Scientist: The target is DNA polymerase subunit beta from Verrucomicrobiota, possibly just one domain of it: MLIDDRFKANAHDLCKQFGISRLYVFGSIARGEETHRSDIDFLAEFDTPSPATMPERYLGFIEEAQKRFDRPVQLMTPRMIRNPHLKRSIERDLTVIHE

The starting nanobody, numbered sequentially along its chain, is: QVQLQESGGGSVQAGGSLKLSCAASGRTFLIYLMGWFRQAPGQDREFVATILFQGRTFYADSVKGRFTISRDNAKNTGYLQMNSLKPEDTAVYYCAANVVDYDDDDDGYAYWGQGTQVTVSS

Predicted starting complex, target first:
Amino acid sequence: MLIDDRFKANAHDLCKQFGISRLYVFGSIARGEETHRSDIDFLAEFDTPSPATMPERYLGFIEEAQKRFDRPVQLMTPRMIRNPHLKRSIERDLTVIHE
Amino acid sequence: QVQLQESGGGSVQAGGSLKLSCAASGRTFLIYLMGWFRQAPGQDREFVATILFQGRTFYADSVKGRFTISRDNAKNTGYLQMNSLKPEDTAVYYCAANVVDYDDDDDGYAYWGQGTQVTVSS
């Protein structure tokens, strides 16, 4: 199972680096259905989001998470999942990684 | 702030193909999602497909297997390849997008194009 103590420790470091108060995984990784090439799907609640900071924090998290986990990474925020066409896929499988 | 312009619409016979483009311009921070909706006369606007910044895709059941959404992040352009077109695909197709910013009032898609007509004859 990919989600082990080392995974969580890396996730905690990324949350500190980018100012994330709560981080979830979802999708195939959360369901234990991943292949070795599966994307890691994250949902992140950013501290003090603003238009001035969010593009760099969003991209920076993706880049650093891809390096740490050696996998493609998808990143969502709570605002993004208010979209009903995305929400249905996400809500089934949320697993808290950091809080 | 963000302006969306669709292109590639037109008329085609059933079974044919069309490729729509959506070019985003203006002042943007990061377009995290682009999508397509369609509206036939007398009907509500219907979700077709969306694609996230990193390439994750979502499709309406009515178009799965026939339509493919893609994007070129360097060009801020999205695409919808429509194959095996049916008369029921006839509609005005709208590009939609949202950006990475802070705005609690948005519900998925903040920016919309003017629409492009797709007509599929039997």
């Amino acid at each position: 199972m990919l989600i082990d103590d080392r995974f969580k420790a890396n996730a905690h470091d990324l949350c500190k680096q980018f100012g994330i108060s709560r981080l979830y995984v979802f999708g195939s990784i959360a369901r234990g259905e991943e292949t070795h090439r599966s994307d890691i799907d994250f949902l992140a609640e950013f501290d003090t989001p603003s238009p001035a900071t969010m593009p760099e924090r969003y991209l920076g998290f993706i880049e650093e998470a891809q390096k740490r986990f050696d996998r493609p990474v998808q990143l969502m925020t709570p605002r993004m999942i208010r979209n009903p066409h995305l929400k249905r896929s996400i809500e089934r499988d949320l697993t808290v990684i950091h809080e | 702030q963000v302006q969306l312009q669709e292109s590639g619409g037109g008329s085609v016979q059933a079974g044919g193909s069309l490729k729509l483009s959506c070019a985003a311009s203006g002042r943007t921070f990061l377009i995290y999602l682009m999508g397509w909706f369609r509206q036939a006369p007398g009907q509500d606007r219907e979700f077709v497909a969306t694609i996230l910044f990193q390439g994750r895709t979502f499709y309406a059941d009515s178009v799965k297997g026939r339509f493919t959404i893609s994007r070129d992040n360097a060009k801020n352009t999205g695409y919808l390849q429509m194959n095996s077109l049916k008369p029921e695909d006839t509609a005005v197709y709208y590009c939609a997008a949202n950006v990475v910013d802070y705005d609690d009032d948005d519900d998925g898609y903040a920016y919309w194009g003017q629409g492009t007509q797709v007509t599929v004859s039997s």

Colleague: All the structures here, and all judgments of whether binding rises, falls or holds, are computed rather than measured.

Scientist: In which direction do Gln54 to Asn and Arg56 to Asn, together in the binder's CDR2, push binding?

Colleague: Steeply downward, the predictions say, and no reliable binding arrangement emerges. In the starting design, Gln54 hydrogen-bonds to the target's Gln66 and to a strand at Val73 and Gln74, while Arg56 forms a salt bridge with target Asp41. Asparagine is shorter than either and uncharged, so it probably cannot maintain those links. Neither replacement can be blamed alone.

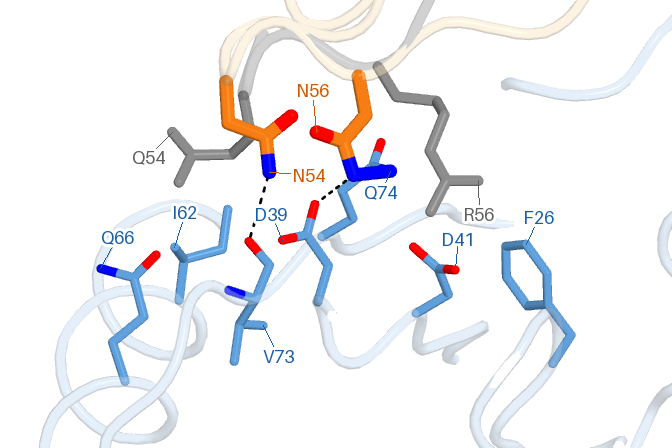
Gln54 to Asn and Arg56 to Asn near target Asp41, Gln66, Val73 and Gln74, with old side chains gray, new ones orange and target residues blue. These views use one predicted model apiece and draw its polar contacts as dashes; a bond that most other predictions lack is treated as absent in the text.

Scientist: Would the Leu33 to Gly variant, in CDR1, bind less well than the parent, our best design so far?

Colleague: Yes, far less well by prediction, again without a credible docked structure. Leu33 only grazes the target's Asn83, so contacts don't explain this. Its side chain may support the binding loops, which a flexible glycine could loosen.

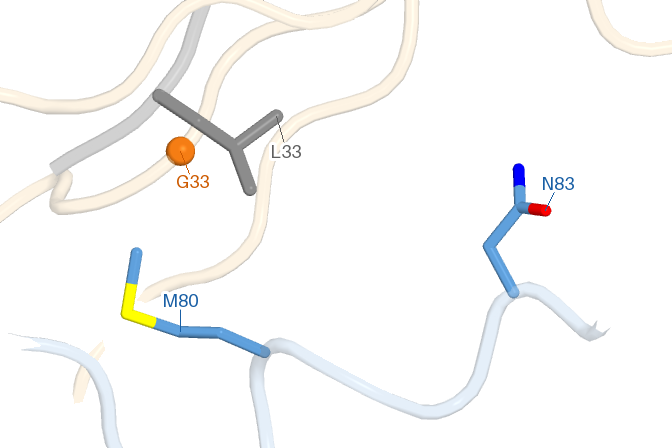
Leu33 to Gly, with target Met80 and Asn83.

Scientist: Does Thr50 to Phe, in CDR2, favour binding or disfavour it?

Colleague: It disfavours it in the model. Threonine hardly reaches the target's Leu86, whereas the phenyl ring rests against it. That added contact doesn't explain the decline, though a bulky, nonpolar group may suit the surroundings poorly.

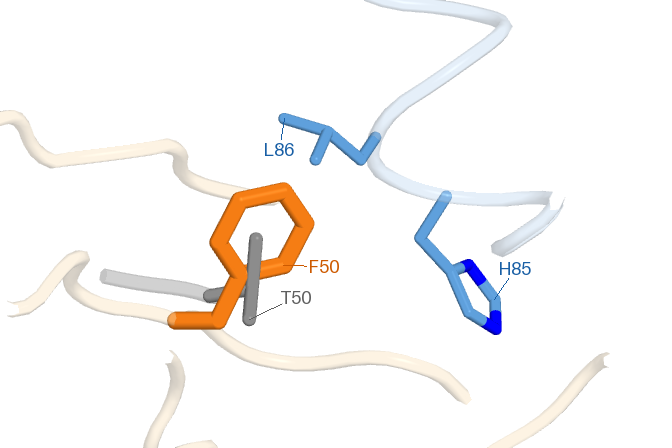
Thr50 to Phe, with target His85 and Leu86.

Scientist: Which way does binding move with Asp101 to Gly plus Asp103 to Glu, in CDR3?

Colleague: Upward, as computed, and this variant becomes the parent. Asp101 lay against the target's Pro51, while glycine just brushes that loop. Asp103 scarcely met target Arg79, but the longer glutamate lies along Pro49 and Arg79, hydrogen-bonding to Thr77 and the Arg79 backbone. Extra reach, a more pliable loop or both could account for the gain.

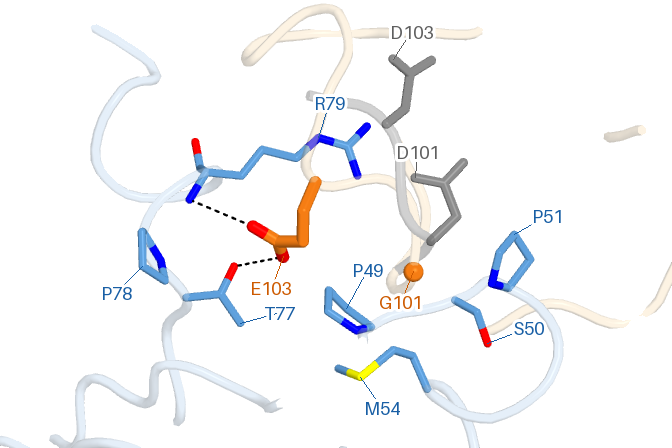
Asp101 to Gly and Asp103 to Glu, with target Pro49, Pro51, Thr77 and Arg79.

Scientist: Would a Thr50 to Asp variant bind less well than this new parent?

Colleague: No, it is predicted to bind better, and it is carried forward. In place of threonine's faint touch on target Leu86, aspartate makes a salt bridge with target Arg82. Some binder contacts with His85 and Leu86 go, while binder Gln54 gains a hydrogen bond to the target's Leu75 backbone. This spot seems to reward complementary charge over the bulk that phenylalanine offered.

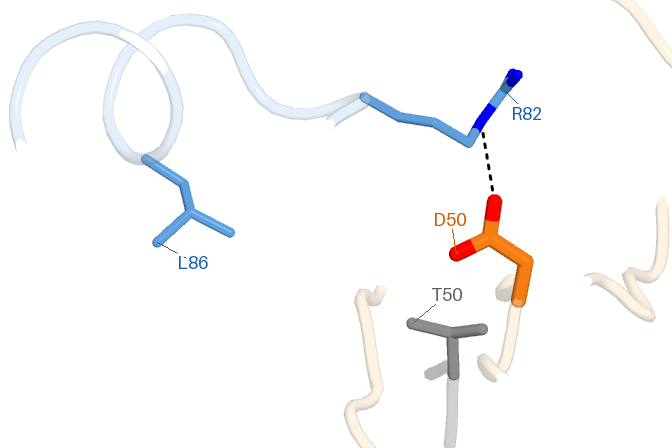
Thr50 to Asp, with target Arg82 and Leu86.

Scientist: Is Val100 to Ile, in CDR3, favourable or unfavourable?

Colleague: Strongly favourable in the predictions, making it the next parent. Valine sat against the target's Met54, and isoleucine also reaches Tyr58 and Met80. It keeps valine's branched shape while adding a carbon, which plausibly fills the hydrophobic space among these helical residues more completely.

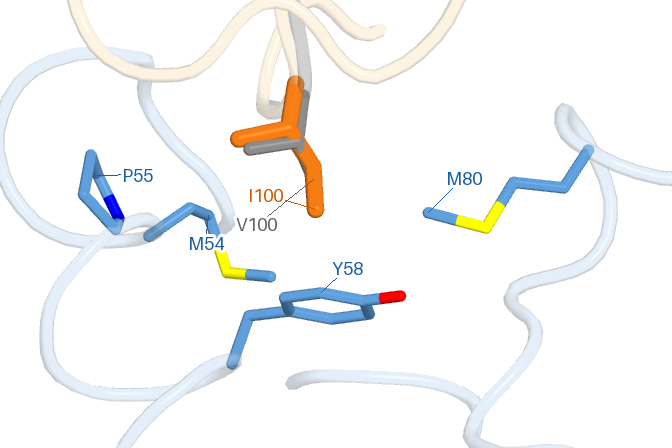
Val100 to Ile, with target Met54, Tyr58 and Met80.

Scientist: Where does Asp50 to Asn send binding?

Colleague: Sharply downward, according to the model. The salt bridge to target Arg82 disappears, the asparagine only skims Asn83, His85 and Leu86, and the binder settles differently. The two side chains are nearly the same size, so the negative charge is probably what matters.

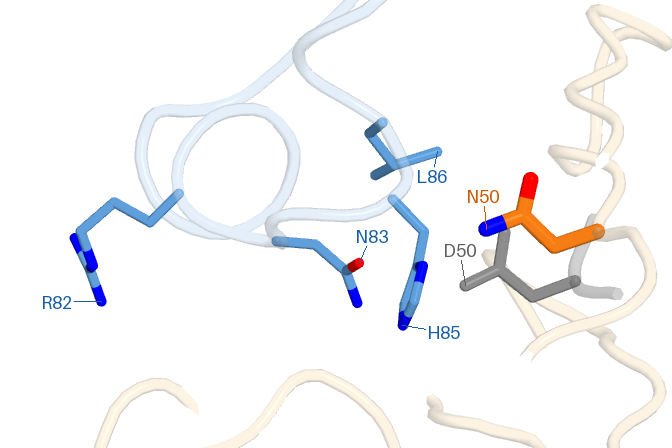
Asp50 to Asn, with target Arg82, Asn83, His85 and Leu86.

Scientist: Would Gln54 to Leu bind less well than the parent?

Colleague: Yes, computed binding is much weaker. The parent's glutamine hydrogen-bonds to the target's Tyr58 and to the backbone of Val73 and Leu75. Leucine leans on Ile62 and Gln74, but its side chain cannot make those bonds. This strand appears to need a polar partner, and the earlier asparagine variant is consistent with length mattering too.

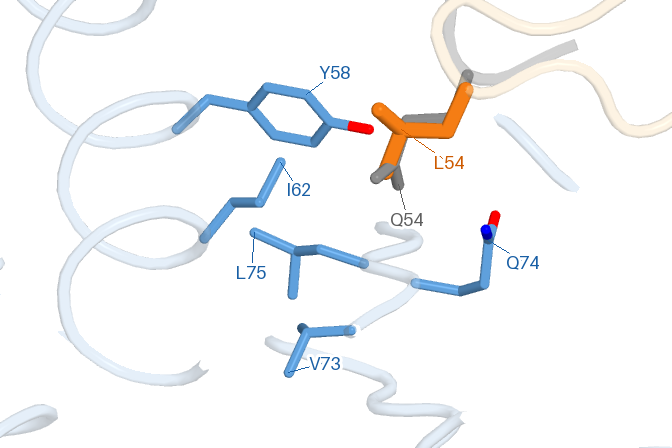
Gln54 to Leu, with target Tyr58, Ile62, Val73, Gln74 and Leu75.

Scientist: Does Gly101 to Ser help or hinder binding?

Colleague: It is expected to hinder it greatly. In the parent, the glycine backbone hydrogen-bonds to the backbone of target Ser50. Serine loses that bond and only brushes Pro51, and the binder moves, pulling its Phe29 off target Pro51. Such a close approach may leave no room for a side chain, which would also fit the earlier gain when aspartate was removed.

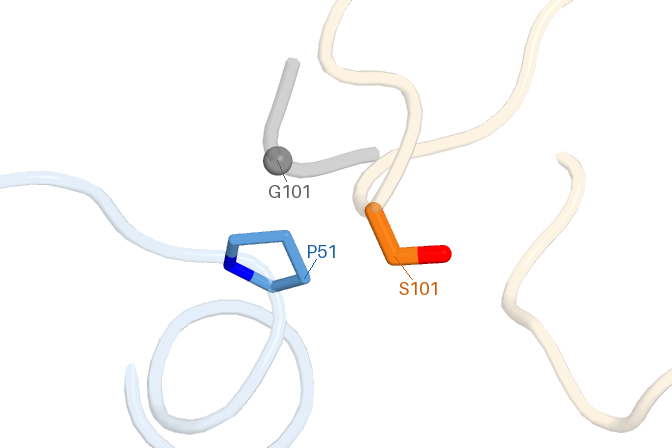
Gly101 to Ser near target Pro51, with the old binder overlaid on the new pose.

Scientist: And in which direction does binding go if Gly101 to Ser is combined with Phe58 to Tyr, in CDR2?

Colleague: Far downward from the parent, by prediction. Phe58 rested on the target's Asn83, but tyrosine finds no lasting partner. Serine meets Pro51, yet the Ser50 bond is again missing and the binder repositions. Since serine alone does great harm, tyrosine's own effect is unclear.

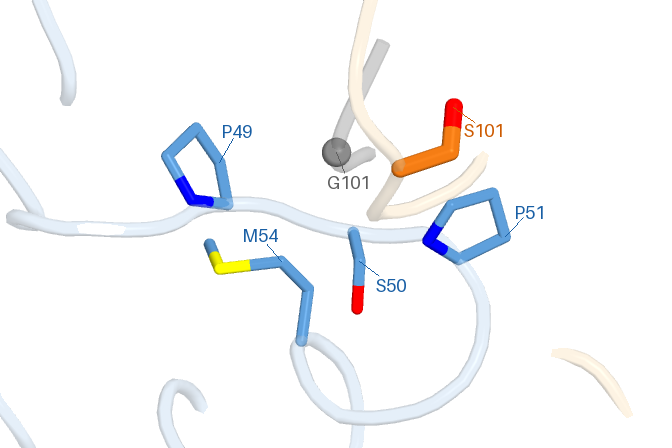
Gly101 to Ser, with target Pro49, Ser50, Pro51 and Met54.

Scientist: Would the Phe53 to Arg variant, in CDR2, be a weaker binder than the parent?

Colleague: Yes, much weaker as modelled. Phenylalanine covers Tyr58 and Leu59 on a target helix, whereas arginine makes only glancing contact with Leu59. The binder shifts, and its Leu30 loses both residues too. A charged group is probably a poor match for this hydrophobic face.

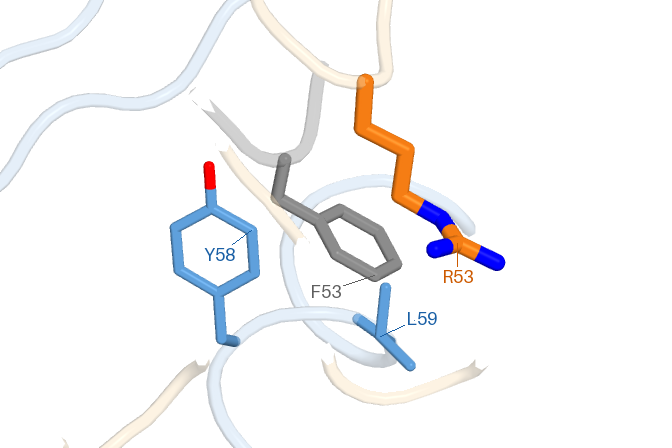
Phe53 to Arg, with target Tyr58 and Leu59.

Scientist: Does Tyr32 to Ile, in CDR1, work for binding or against it?

Colleague: Heavily against it, the computation suggests. Both side chains touch the target's Met80, so that contact doesn't explain it. Elsewhere, binder Asp50 loses its salt bridge, and binder Arg56 and Phe58 leave target Leu86 and Asn83. The ring may help hold those neighbours in position.

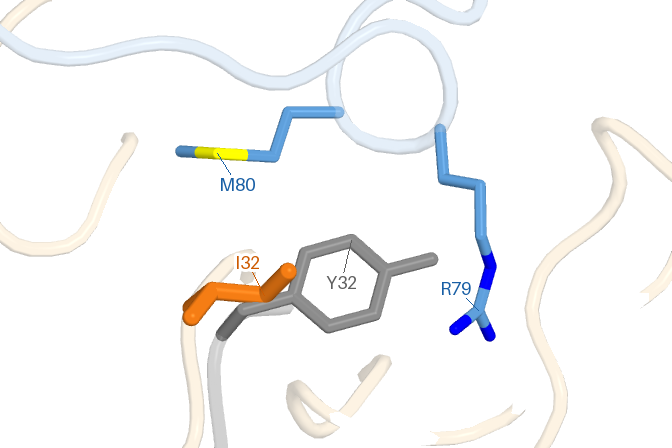
Tyr32 to Ile, with target Arg79 and Met80.

Scientist: Which way do Leu30 to Val, in CDR1, and Phe53 to Trp push binding together?

Colleague: Well downward in the predictions. Valine keeps leucine's contacts with target Pro55, Tyr58 and Leu59, and tryptophan keeps phenylalanine's with Tyr58 and Leu59. However, the Asp50 salt bridge goes, and binder Phe29 and Leu52 lose target Pro51 and Met80. The changed shapes may seat the binder less well, though their effects can't be separated.

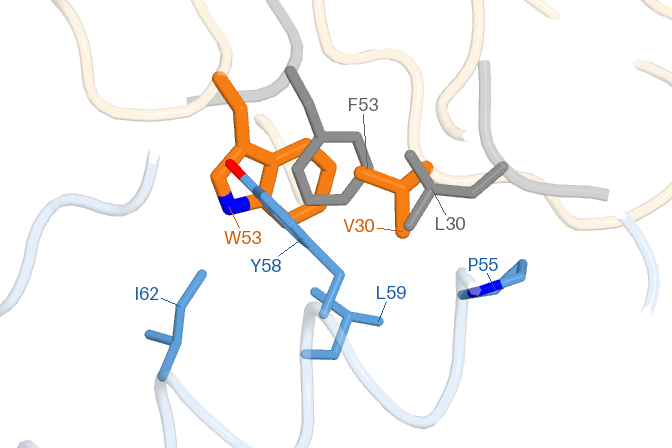
Leu30 to Val and Phe53 to Trp, with target Pro55, Tyr58, Leu59 and Ile62.

Scientist: Would Leu30 to Tyr alone bind less well than the parent?

Colleague: Yes, by a wide predicted margin. Tyrosine retains the target's Pro55 but gives up Tyr58 and Leu59, and the salt bridge to Arg82 again breaks. Leucine's size and shape seem to suit this helix better than a long, rigid ring.

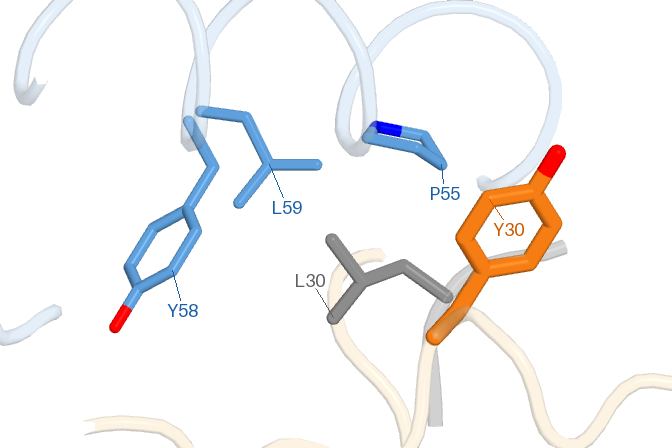
Leu30 to Tyr, with target Pro55, Tyr58 and Leu59.

Scientist: Does Phe53 to Arg with Glu103 to Ile favour binding or disfavour it?

Colleague: It strongly disfavours it in the model, which yields no dependable complex. In the parent, Phe53 covers target Tyr58 and Leu59, and Glu103 lies against Pro49. Arginine is already very damaging alone, so little can be inferred about isoleucine.

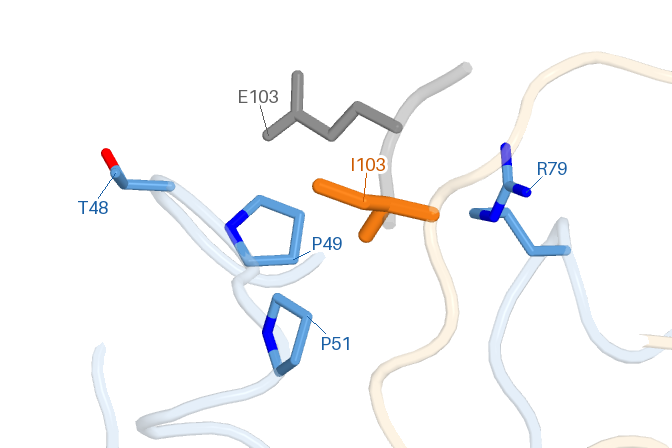
Glu103 to Ile, with target Thr48, Pro49, Pro51 and Arg79.

Scientist: In which direction does Leu52 to Val, in CDR2, move binding?

Colleague: Far downward, as computed. Leucine nestles against the target's Met76 and Met80, which the shorter valine hardly reaches, and binder Ile100 loses Met80 as well. The replacement probably leaves a gap in the hydrophobic packing.

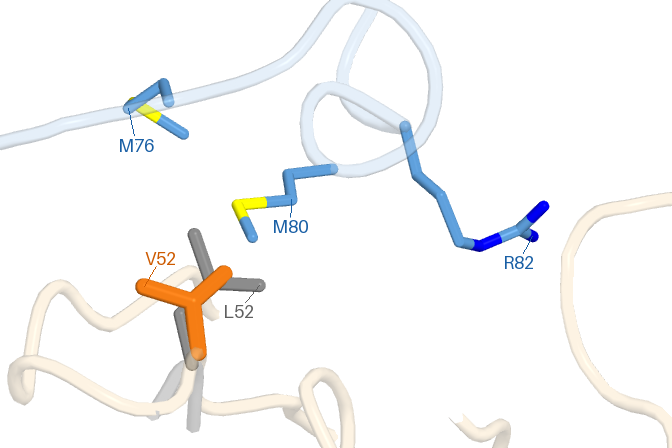
Leu52 to Val, with target Met76, Met80 and Arg82.

Scientist: Which design is best overall?

Colleague: The one carrying Thr50 to Asp, Val100 to Ile, Asp101 to Gly and Asp103 to Glu. It has a confidently modelled interface and is predicted to bind far better than the start: QVQLQESGGGSVQAGGSLKLSCAASGRTFLIYLMGWFRQAPGQDREFVADILFQGRTFYADSVKGRFTISRDNAKNTGYLQMNSLKPEDTAVYYCAANVIGYEDDDDGYAYWGQGTQVTVSS

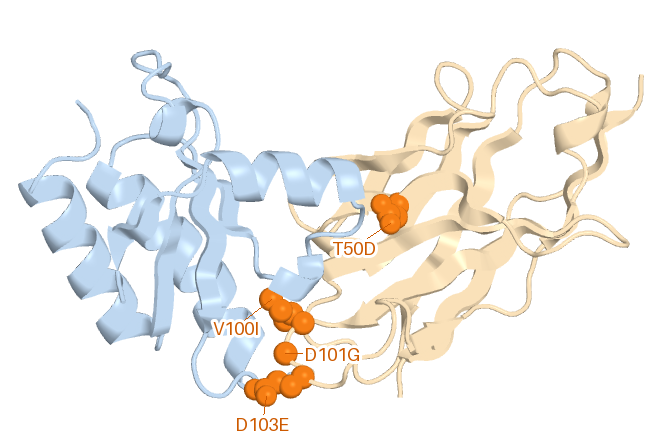
The whole final complex, with the target pale blue, the binder pale orange and side chains that differ from the start as orange spheres.

Scientist: So what does this target want from a binder?

Colleague: The predictions favour closely fitted hydrophobic side chains: binder Leu30 and Phe53 over target Tyr58 and Leu59, Leu52 against Met76 and Met80, and Ile100 among Met54, Tyr58 and Met80. Around these, they favour a negative charge at binder position 50 facing Arg82, and glutamine at 54 to bond with the target's strand backbone. Glycine at 101 suits the close approach to target Ser50, and Glu103 accompanies it, though its separate value is untested. Binder Tyr32 and Leu33 appear worth keeping, perhaps as supports.

They disfavour putting arginine on the hydrophobic helix face, neutralising position 50, making 54 nonpolar, adding a side chain at 101, shortening Leu52 or swapping Leu30 for a bulky ring.